A binder at this site had to cope with oily and charged surfaces lying side by side. Exposed phenylalanine, leucine and valine side chains offered something to bury, but acidic residues bordered them, and covering a carboxylate without giving it a partner is costly. The target was a dinitrogenase iron-molybdenum cofactor biosynthesis domain-containing protein from Methanobacteriales, and the binder was a nanobody. Every structure and outcome here came from computation, and nothing was measured.

Target sequence: MKIAIASQGREIESQTSDLFGRSRDFIILKMVDDKIITIESVENPFRKDKAAGNLAAQFLAGENINILITGKLGHVALRVLNNASITAYKSHRGTVKQNINLYQQGKLTKLSNLQAGFPTGK

Starting nanobody: QVQLVESGGGLVQAGGSLRLSCAASGSISEELYAGWYRQAPGKERELVAAILSANGIKYYADSVKGRFTISRDNAKNTVYLQMNSLKPEDTAVYYCAARYRGSTSLYWGQGTQVTVSS

Co-folded model of the target and the binder:
């Protein structure tokens, strides 16, 4: 199982990112039997662009990711992730490590198209 | 390891055109995306254009939309950047970059200088 976490930095001790498309890095874990086998950091190349969310989602869709833990993301990005069979969960304030623990405890909420981080009325 | 080799840079008058090429040694079936970055003296390297390998979606920075075109020849494993209507502010070292499945970092070429004189 591969889990990506939207992060402000390169380390598992880094704070999570509040906005998916503006994440500085994605921290990618390979997990087997609830044990972390590898930890890698991948810079988000699109973080400074107007279309950052859509482009980052397309980028992650090619990474064989199963799970994404992230801050707010738009409905277009969420649709791209769902079409690639990536399940997105809403991160809590805190570190990447803390959010991995929350995910393993079943304490993170799954994001849906209606619950993506951007209001539909505007 | 993957090697990326750029060519096609040079000196050109404003309003002119150049075509950059990036020959890659990596397997096209393992490529996630390829793109072009540029870096002017004293500035941060910026993404100029990219093409996503799985679906062919192209990205362009606002500063080059309508003037630059990225394309790929899969048989030659080569990515092109056609640069038209060049401006002095396009002067930079242009780097080819590519991301491959199983790697957490980009592969980079050595860069090619583009200089646009007014």
């Amino acid at each position: 199982m591969k889990i990506a976490i939207a992060s402000q930095g390169r380390e598992i001790e880094s704070q999570t990112s509040d906005l998916f498309g503006r994440s500085r890095d994605f921290i990618i874990l390979k997990m087997v039997d609830d044990k972390i086998i590898t930890i890698e950091s991948v810079e988000n190349p699109f973080r400074k662009d107007k279309a950052a969310g859509n482009l980052a989602a397309q980028f992650l869709a090619g990474e064989n990711i199963n799970i994404l833990i992230t801050g707010k993301l738009g409905h277009v990005a969420l649709r791209v992730l769902n079409n690639a069979s990536i399940t997105a969960y809403k991160s809590h304030r805190g570190t990447v490590k803390q959010n991995i623990n929350l995910y393993q405890q079943g304490k993170l909420t799954k994001l849906s198209n209606l619950q993506a981080g951007f209001p539909t009325g505007k | 390891q993957v090697q990326l080799v750029e060519s096609g840079g040079g000196l050109v008058q404003a309003g002119g055109s150049l075509r950059l090429s990036c020959a890659a040694s990596g397997s096209i079936s393992e490529e996630l995306y390829a793109g072009w970055y540029r870096q002017a003296p004293g500035k941060e390297r910026e993404l100029v254009a990219a093409i996503l390998s799985a679906n062919g979606i192209k990205y362009y920075a606002d500063s080059v939309k309508g003037r630059f075109t990225i394309s790929r020849d899969n048989a030659k494993n080569t990515v092109y950047l056609q640069m038209n209507s060049l401006k002095p502010e396009d002067t930079a070292v242009y780097y080819c970059a590519a991301r491959y499945r199983g790697s957490t970092s980009l592969y980079w070429g050595q860069g090619t200088q583009v200089t646009v004189s007014s």

Residues are numbered sequentially along each chain, not by an antibody scheme. All mutations were in the nanobody, and each mutant was built on and compared with the template, meaning the best design up to that point.

## Mutant 1: I57R

Ile57, in CDR2, packed against Gln58 on a target helix. Replacing it with arginine was expected to reduce affinity. No reliable pose emerged, so the new contacts were unknown, but a long, charged side chain may have been a poor substitute for a compact, nonpolar one.

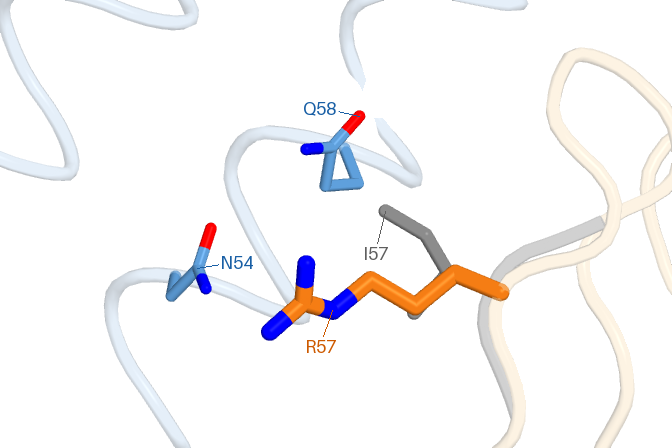
I57R is overlaid on the template's pose near target Asn54 and Gln58, with the old side chain in gray, the new one in orange and target residues in blue. These views use one predicted model apiece and draw its polar contacts as dashes; the text goes by what most predictions agree on, which may be fewer bonds.

## Mutant 2: Y59F and T104I

Tyr59 in CDR2 hydrogen-bonded to the target's Asp49 and packed on Asp49 and Leu55, while Thr104 in CDR3 rested against target Glu40. The mutant underperformed in silico and could not be placed with confidence. Each mutation removed a hydroxyl beside a carboxylate, a plausible cost, though their effects could not be separated.

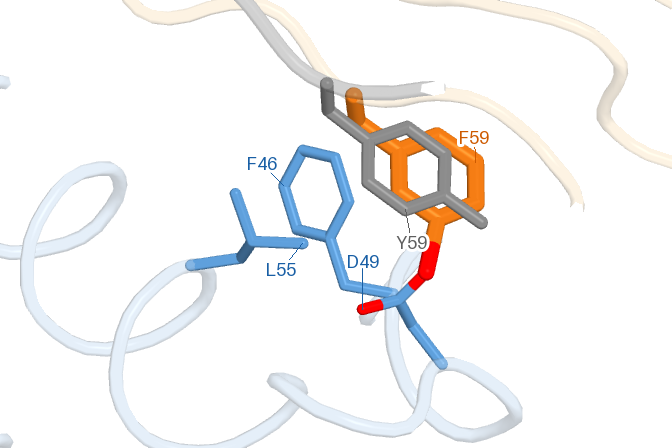
Y59F is shown with target Phe46, Asp49 and Leu55.

## Mutant 3: N55G and T104Y

Asn55 in CDR2 formed a hydrogen bond with target Gln58, and Thr104 lay on target Glu40. The predicted effect was positive, and this mutant became the template.

The pose shifted. Gly55 made no steady contact, but Tyr104 packed across the target's Arg10, Asp25, Ser41, Val42 and Glu43, hydrogen-bonded to Asp25, and formed a backbone-to-backbone hydrogen bond with Glu43. Elsewhere, the nanobody's Tyr33 gained contact with target Phe46, Leu47 with target Leu55, and Leu106 with target Pro45, while Tyr59 stopped packing on Asp49. Tyrosine suits such a mixed surface because its ring can lie on a strand while its hydroxyl reaches a polar partner. That probably helped, although the glycine may also have contributed by letting CDR2 relax.

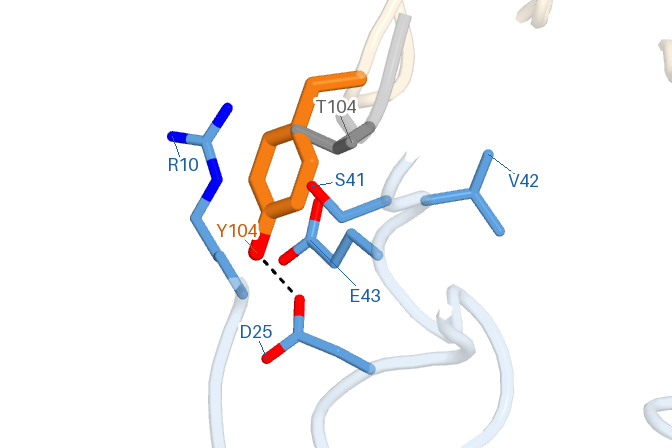
T104Y is shown with target Arg10, Asp25, Ser41, Val42 and Glu43, with the old binder laid onto the new pose.

## Mutant 4: R99Y and Y104D

Arg99 in CDR3 packed on target Val42 and Phe59 and formed a salt bridge with Glu63. Tyr104 covered the target strand from Ser41 to Glu43 and bonded to Asp25. This pair was expected to reduce affinity sharply, and the model settled on no pose. Aspartate at 104 would have traded a broad ring for a negative charge among acids, and tyrosine at 99 may have fitted poorly too.

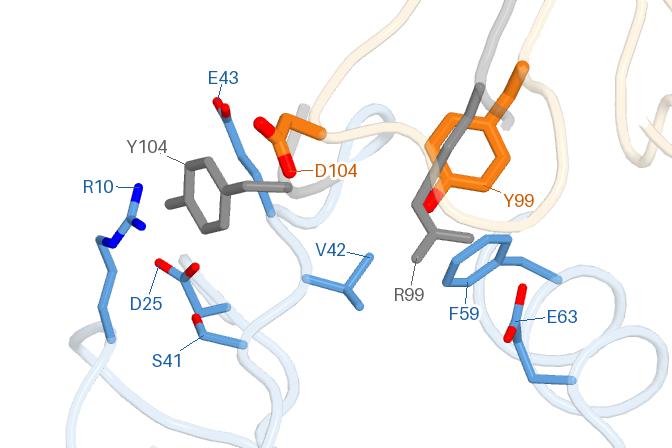
Y104D and R99Y are shown with target Arg10, Asp25, Ser41, Val42, Glu43, Phe59 and Glu63.

## Mutant 5: L32F and Y104L

Leu32 in CDR1 only grazed target Glu63, whereas Tyr104 lay broadly against the strand. The predicted effect was negative, and the binding geometry was uncertain. Leucine could not have reproduced the tyrosine's hydrogen bond to target Asp25, and phenylalanine at 32 offered the nearby acid no polar partner.

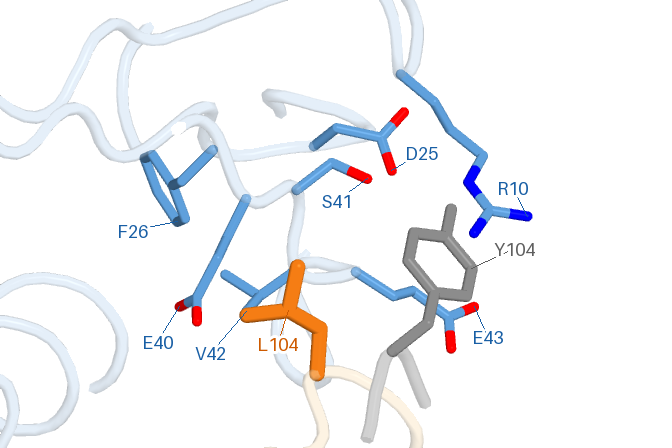
Y104L is overlaid on the template's pose among target Arg10, Asp25, Phe26, Glu40, Ser41, Val42 and Glu43.

## Mutant 6: R99D and S105L

Arg99 spanned target Val42, Phe59 and Glu63, and Ser105 in CDR3 sat against target Glu43. In silico, the mutant underperformed badly and yielded no trustworthy complex. Asp99 would probably have repelled Glu63 while covering little nonpolar surface. Leu105 may also have crowded Glu43.

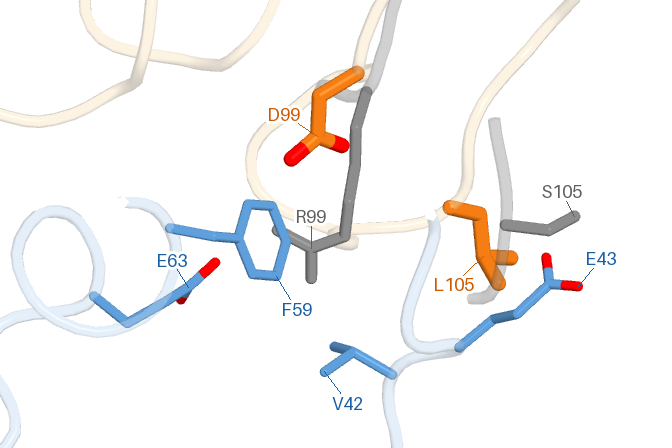
R99D and S105L are overlaid on the template's pose near target Val42, Glu43, Phe59 and Glu63.

## Mutant 7: L106V

Leu106 in CDR3 packed on Pro45 in a target loop. Shortening it to valine had a strongly negative predicted effect, and the pose became unreliable. Valine may have fallen short of the proline, or its branching near the backbone may have disturbed CDR3. This contact alone did not explain so large a loss.

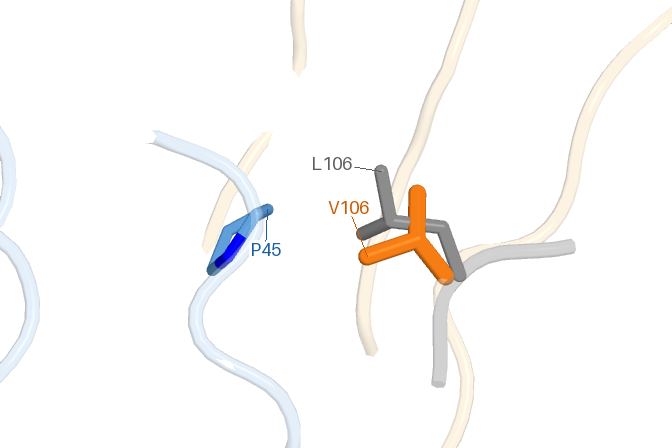
L106V is shown beside target Pro45.

## Mutant 8: L52F and R99D

Leu52 in CDR2 packed on target Phe46, Gln58 and Phe59, and Arg99 touched Phe59 and Val42 while pairing with Glu63. Together, the mutations were expected to reduce affinity greatly. No dependable pose was found. Aspartate facing Glu63 was again a suspect, and this pairing could not reveal what Phe52 did by itself.

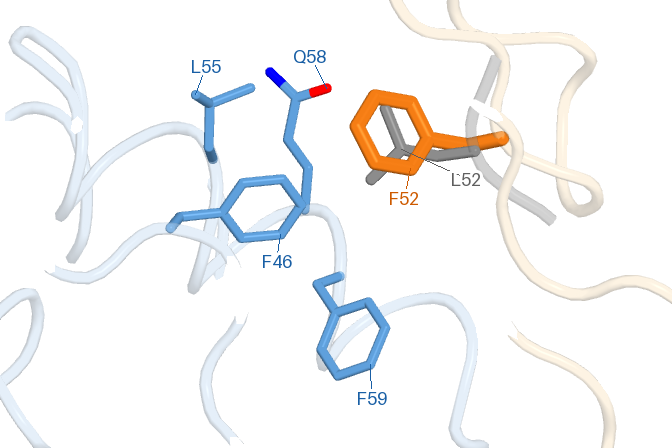
L52F is overlaid on the template's pose with target Phe46, Leu55, Gln58 and Phe59.

## Mutant 9: R99K and Y104R

Arg99 formed a salt bridge with target Glu63, and Tyr104 hydrogen-bonded to target Asp25 while covering the strand. The mutant underperformed the template in silico, with its placement unresolved. Both new residues were positive, so simply matching the target's acids was apparently not enough. The shape of the tyrosine may have mattered more than charge.

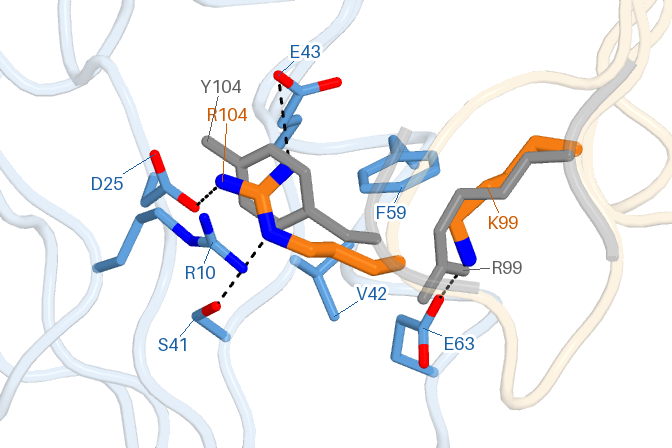
Y104R and R99K are shown with target Arg10, Asp25, Ser41, Val42, Glu43, Phe59 and Glu63.

## Mutant 10: Y33R and L52G

Tyr33 in CDR1 and Leu52 both packed on target Phe46, and Leu52 also reached Gln58 and Phe59. The predicted effect was severely negative, leaving no credible pose. Glycine removed a side chain from the hydrophobic patch and arginine brought charge to it, so the patch probably lost much of its nonpolar cover.

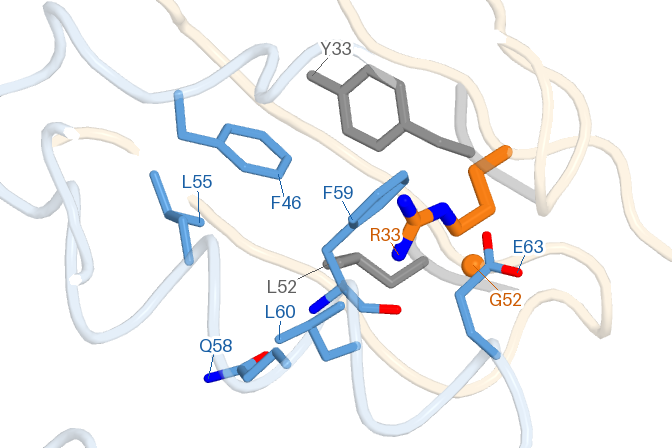
Y33R and L52G are overlaid on the template's pose near target Phe46, Leu55, Gln58, Phe59, Leu60 and Glu63.

## Mutant 11: S105G

Ser105 rested against target Glu43. Removing its side chain was expected to reduce affinity, and the model was unsure where the nanobody sat. Glycine gave up a small polar contact and may have loosened the backbone next to the nanobody's Tyr104.

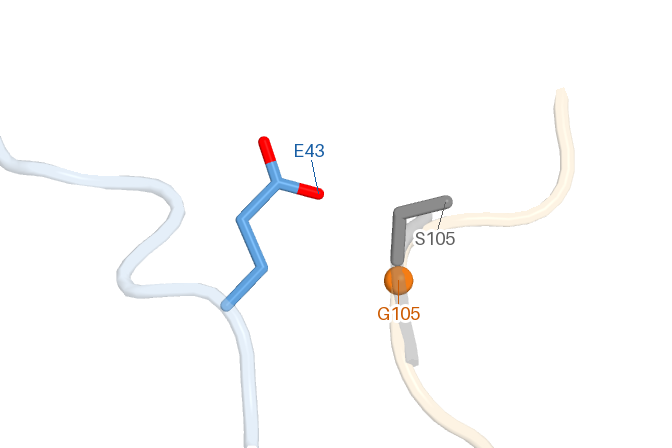
S105G is shown beside target Glu43.

## Mutant 12: L52Q and Y104H

Leu52 lay on target Phe46, Gln58 and Phe59, and Tyr104 stretched along the strand to target Asp25. This mutant underperformed by a wide margin in silico and gave no firm pose. Glutamine would have put a polar amide against aromatic rings, while histidine probably lacked the tyrosine's reach. Either could have caused the loss.

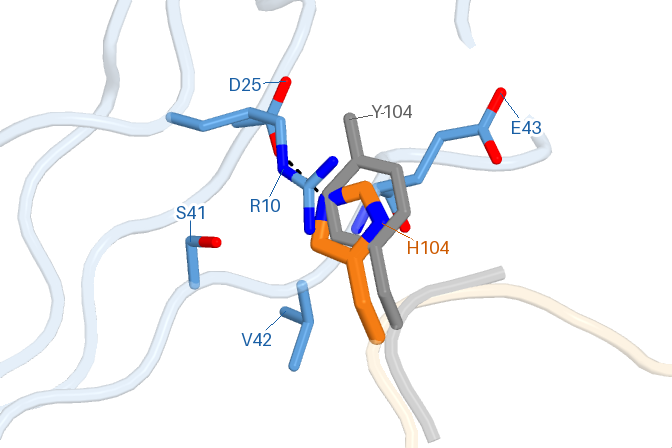
Y104H is shown with target Arg10, Asp25, Ser41, Val42 and Glu43.

## Mutant 13: R101E and Y104W

Arg101 in CDR3 formed a salt bridge with target Glu63, and Tyr104 held its place on the strand. A large reduction in affinity was predicted, and the complex could not be modelled confidently. The charge reversal likely turned attraction into repulsion. Tryptophan, although aromatic, was bulkier and had no hydroxyl for target Asp25.

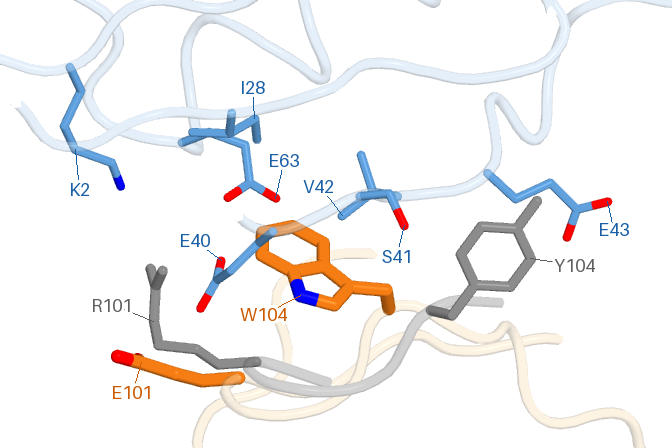
Y104W and R101E are overlaid on the template's pose with target Lys2, Ile28, Glu40, Ser41, Val42, Glu43 and Glu63.

## Mutant 14: L52P and S53G

Leu52 sat on the hydrophobic patch, and its CDR2 neighbour Ser53 lightly brushed target Gly62. The predicted effect was again strongly negative, with no convincing pose. Proline would have covered less of the patch, and a proline followed by glycine could well have reshaped the loop.

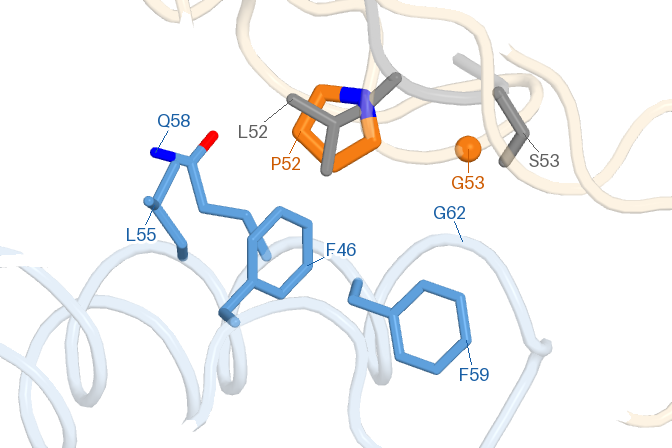
L52P and S53G are shown with target Phe46, Leu55, Gln58, Phe59 and Gly62.

## Mutant 15: L52F

Here Leu52, which packed on target Phe46, Gln58 and Phe59, was the only residue changed. The mutant far outperformed the template in silico and replaced it.

Phe52 kept those contacts and extended to target Leu55. The nanobody's Ala54 also came to pack on target Ala61, and Arg101 hydrogen-bonded to the backbone of target Gly62. The larger ring probably filled the space between the target's loop and helix more completely. Because this mutation stood alone, it earned the credit, and it pointed to R99D as the liability in mutant 8.

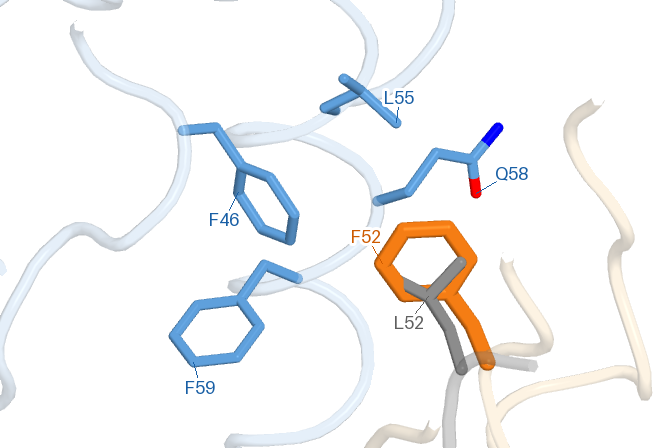
L52F is shown with target Phe46, Leu55, Gln58 and Phe59.

## Mutant 16: L32R and R99L

Leu32 made only glancing contact with target Gly62 and Glu63. Arg99 packed on target Val42 and Phe59 and paired with Glu63. The two mutations were expected to enhance affinity, and both were kept.

Arg32 formed salt bridges with target Glu40 and Glu63 and packed on Phe59, while Leu99 preserved the contacts with Val42 and Phe59. The nanobody's Arg101 gained a salt bridge with Glu40 but lost its hydrogen bond to Gly62, and Ala54 left target Ala61. The pair seemed to divide the work, with leucine covering the nonpolar surface and arginine meeting the acids from a new position. Neither was tested alone.

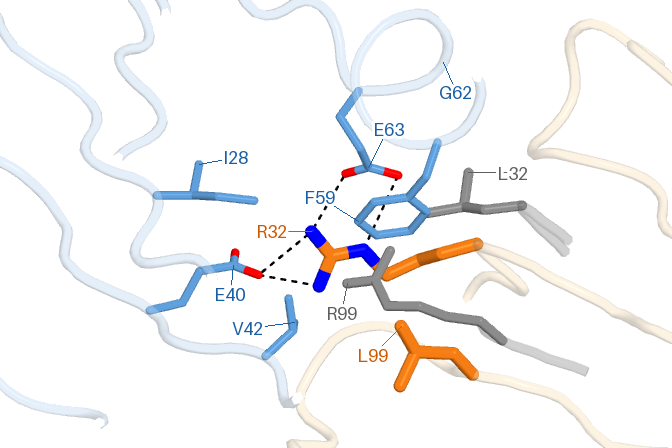
L32R and R99L are shown with target Ile28, Glu40, Val42, Phe59, Gly62 and Glu63.

## What the predictions favored

The best design carried L32R, L52F, N55G, R99L and T104Y. It far outperformed the starting nanobody in silico, and its interface was predicted with confidence.

Final nanobody: QVQLVESGGGLVQAGGSLRLSCAASGSISEERYAGWYRQAPGKERELVAAIFSAGGIKYYADSVKGRFTISRDNAKNTVYLQMNSLKPEDTAVYYCAALYRGSYSLYWGQGTQVTVSS

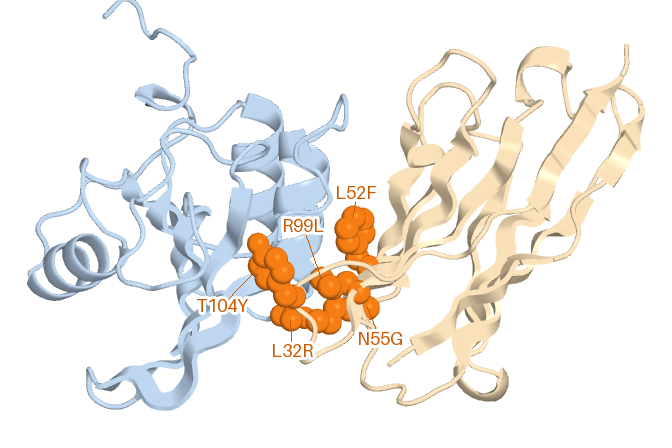
The whole final complex is shown with the target in pale blue, the binder in pale orange and the side chains that differ from the start as orange spheres.

The predictions favored nonpolar cover for the target's Phe46, Leu55 and Phe59, supplied by the nanobody's Phe52 with help from Tyr33, Leu47 and Tyr59. Leucine at 99 served target Val42 and Phe59 when accompanied by Arg32. For target Glu40 and Glu63, the preferred partners were arginines at 32 and 101, even though Arg101 lay close to the target's like-charged Lys2. Along the strand and its neighbouring loop, the favored CDR3 had tyrosine at 104 bonding to target Asp25, serine at 105 bonding to Glu43, and leucine at 106 on Pro45.

The predictions argued against acidic residues at 99, 101 or 104, small or polar residues at 52, and giving up Tyr104, although all of that evidence came from paired mutations. Single mutations gave more direct grounds for avoiding arginine at 57, glycine at 105 and valine at 106.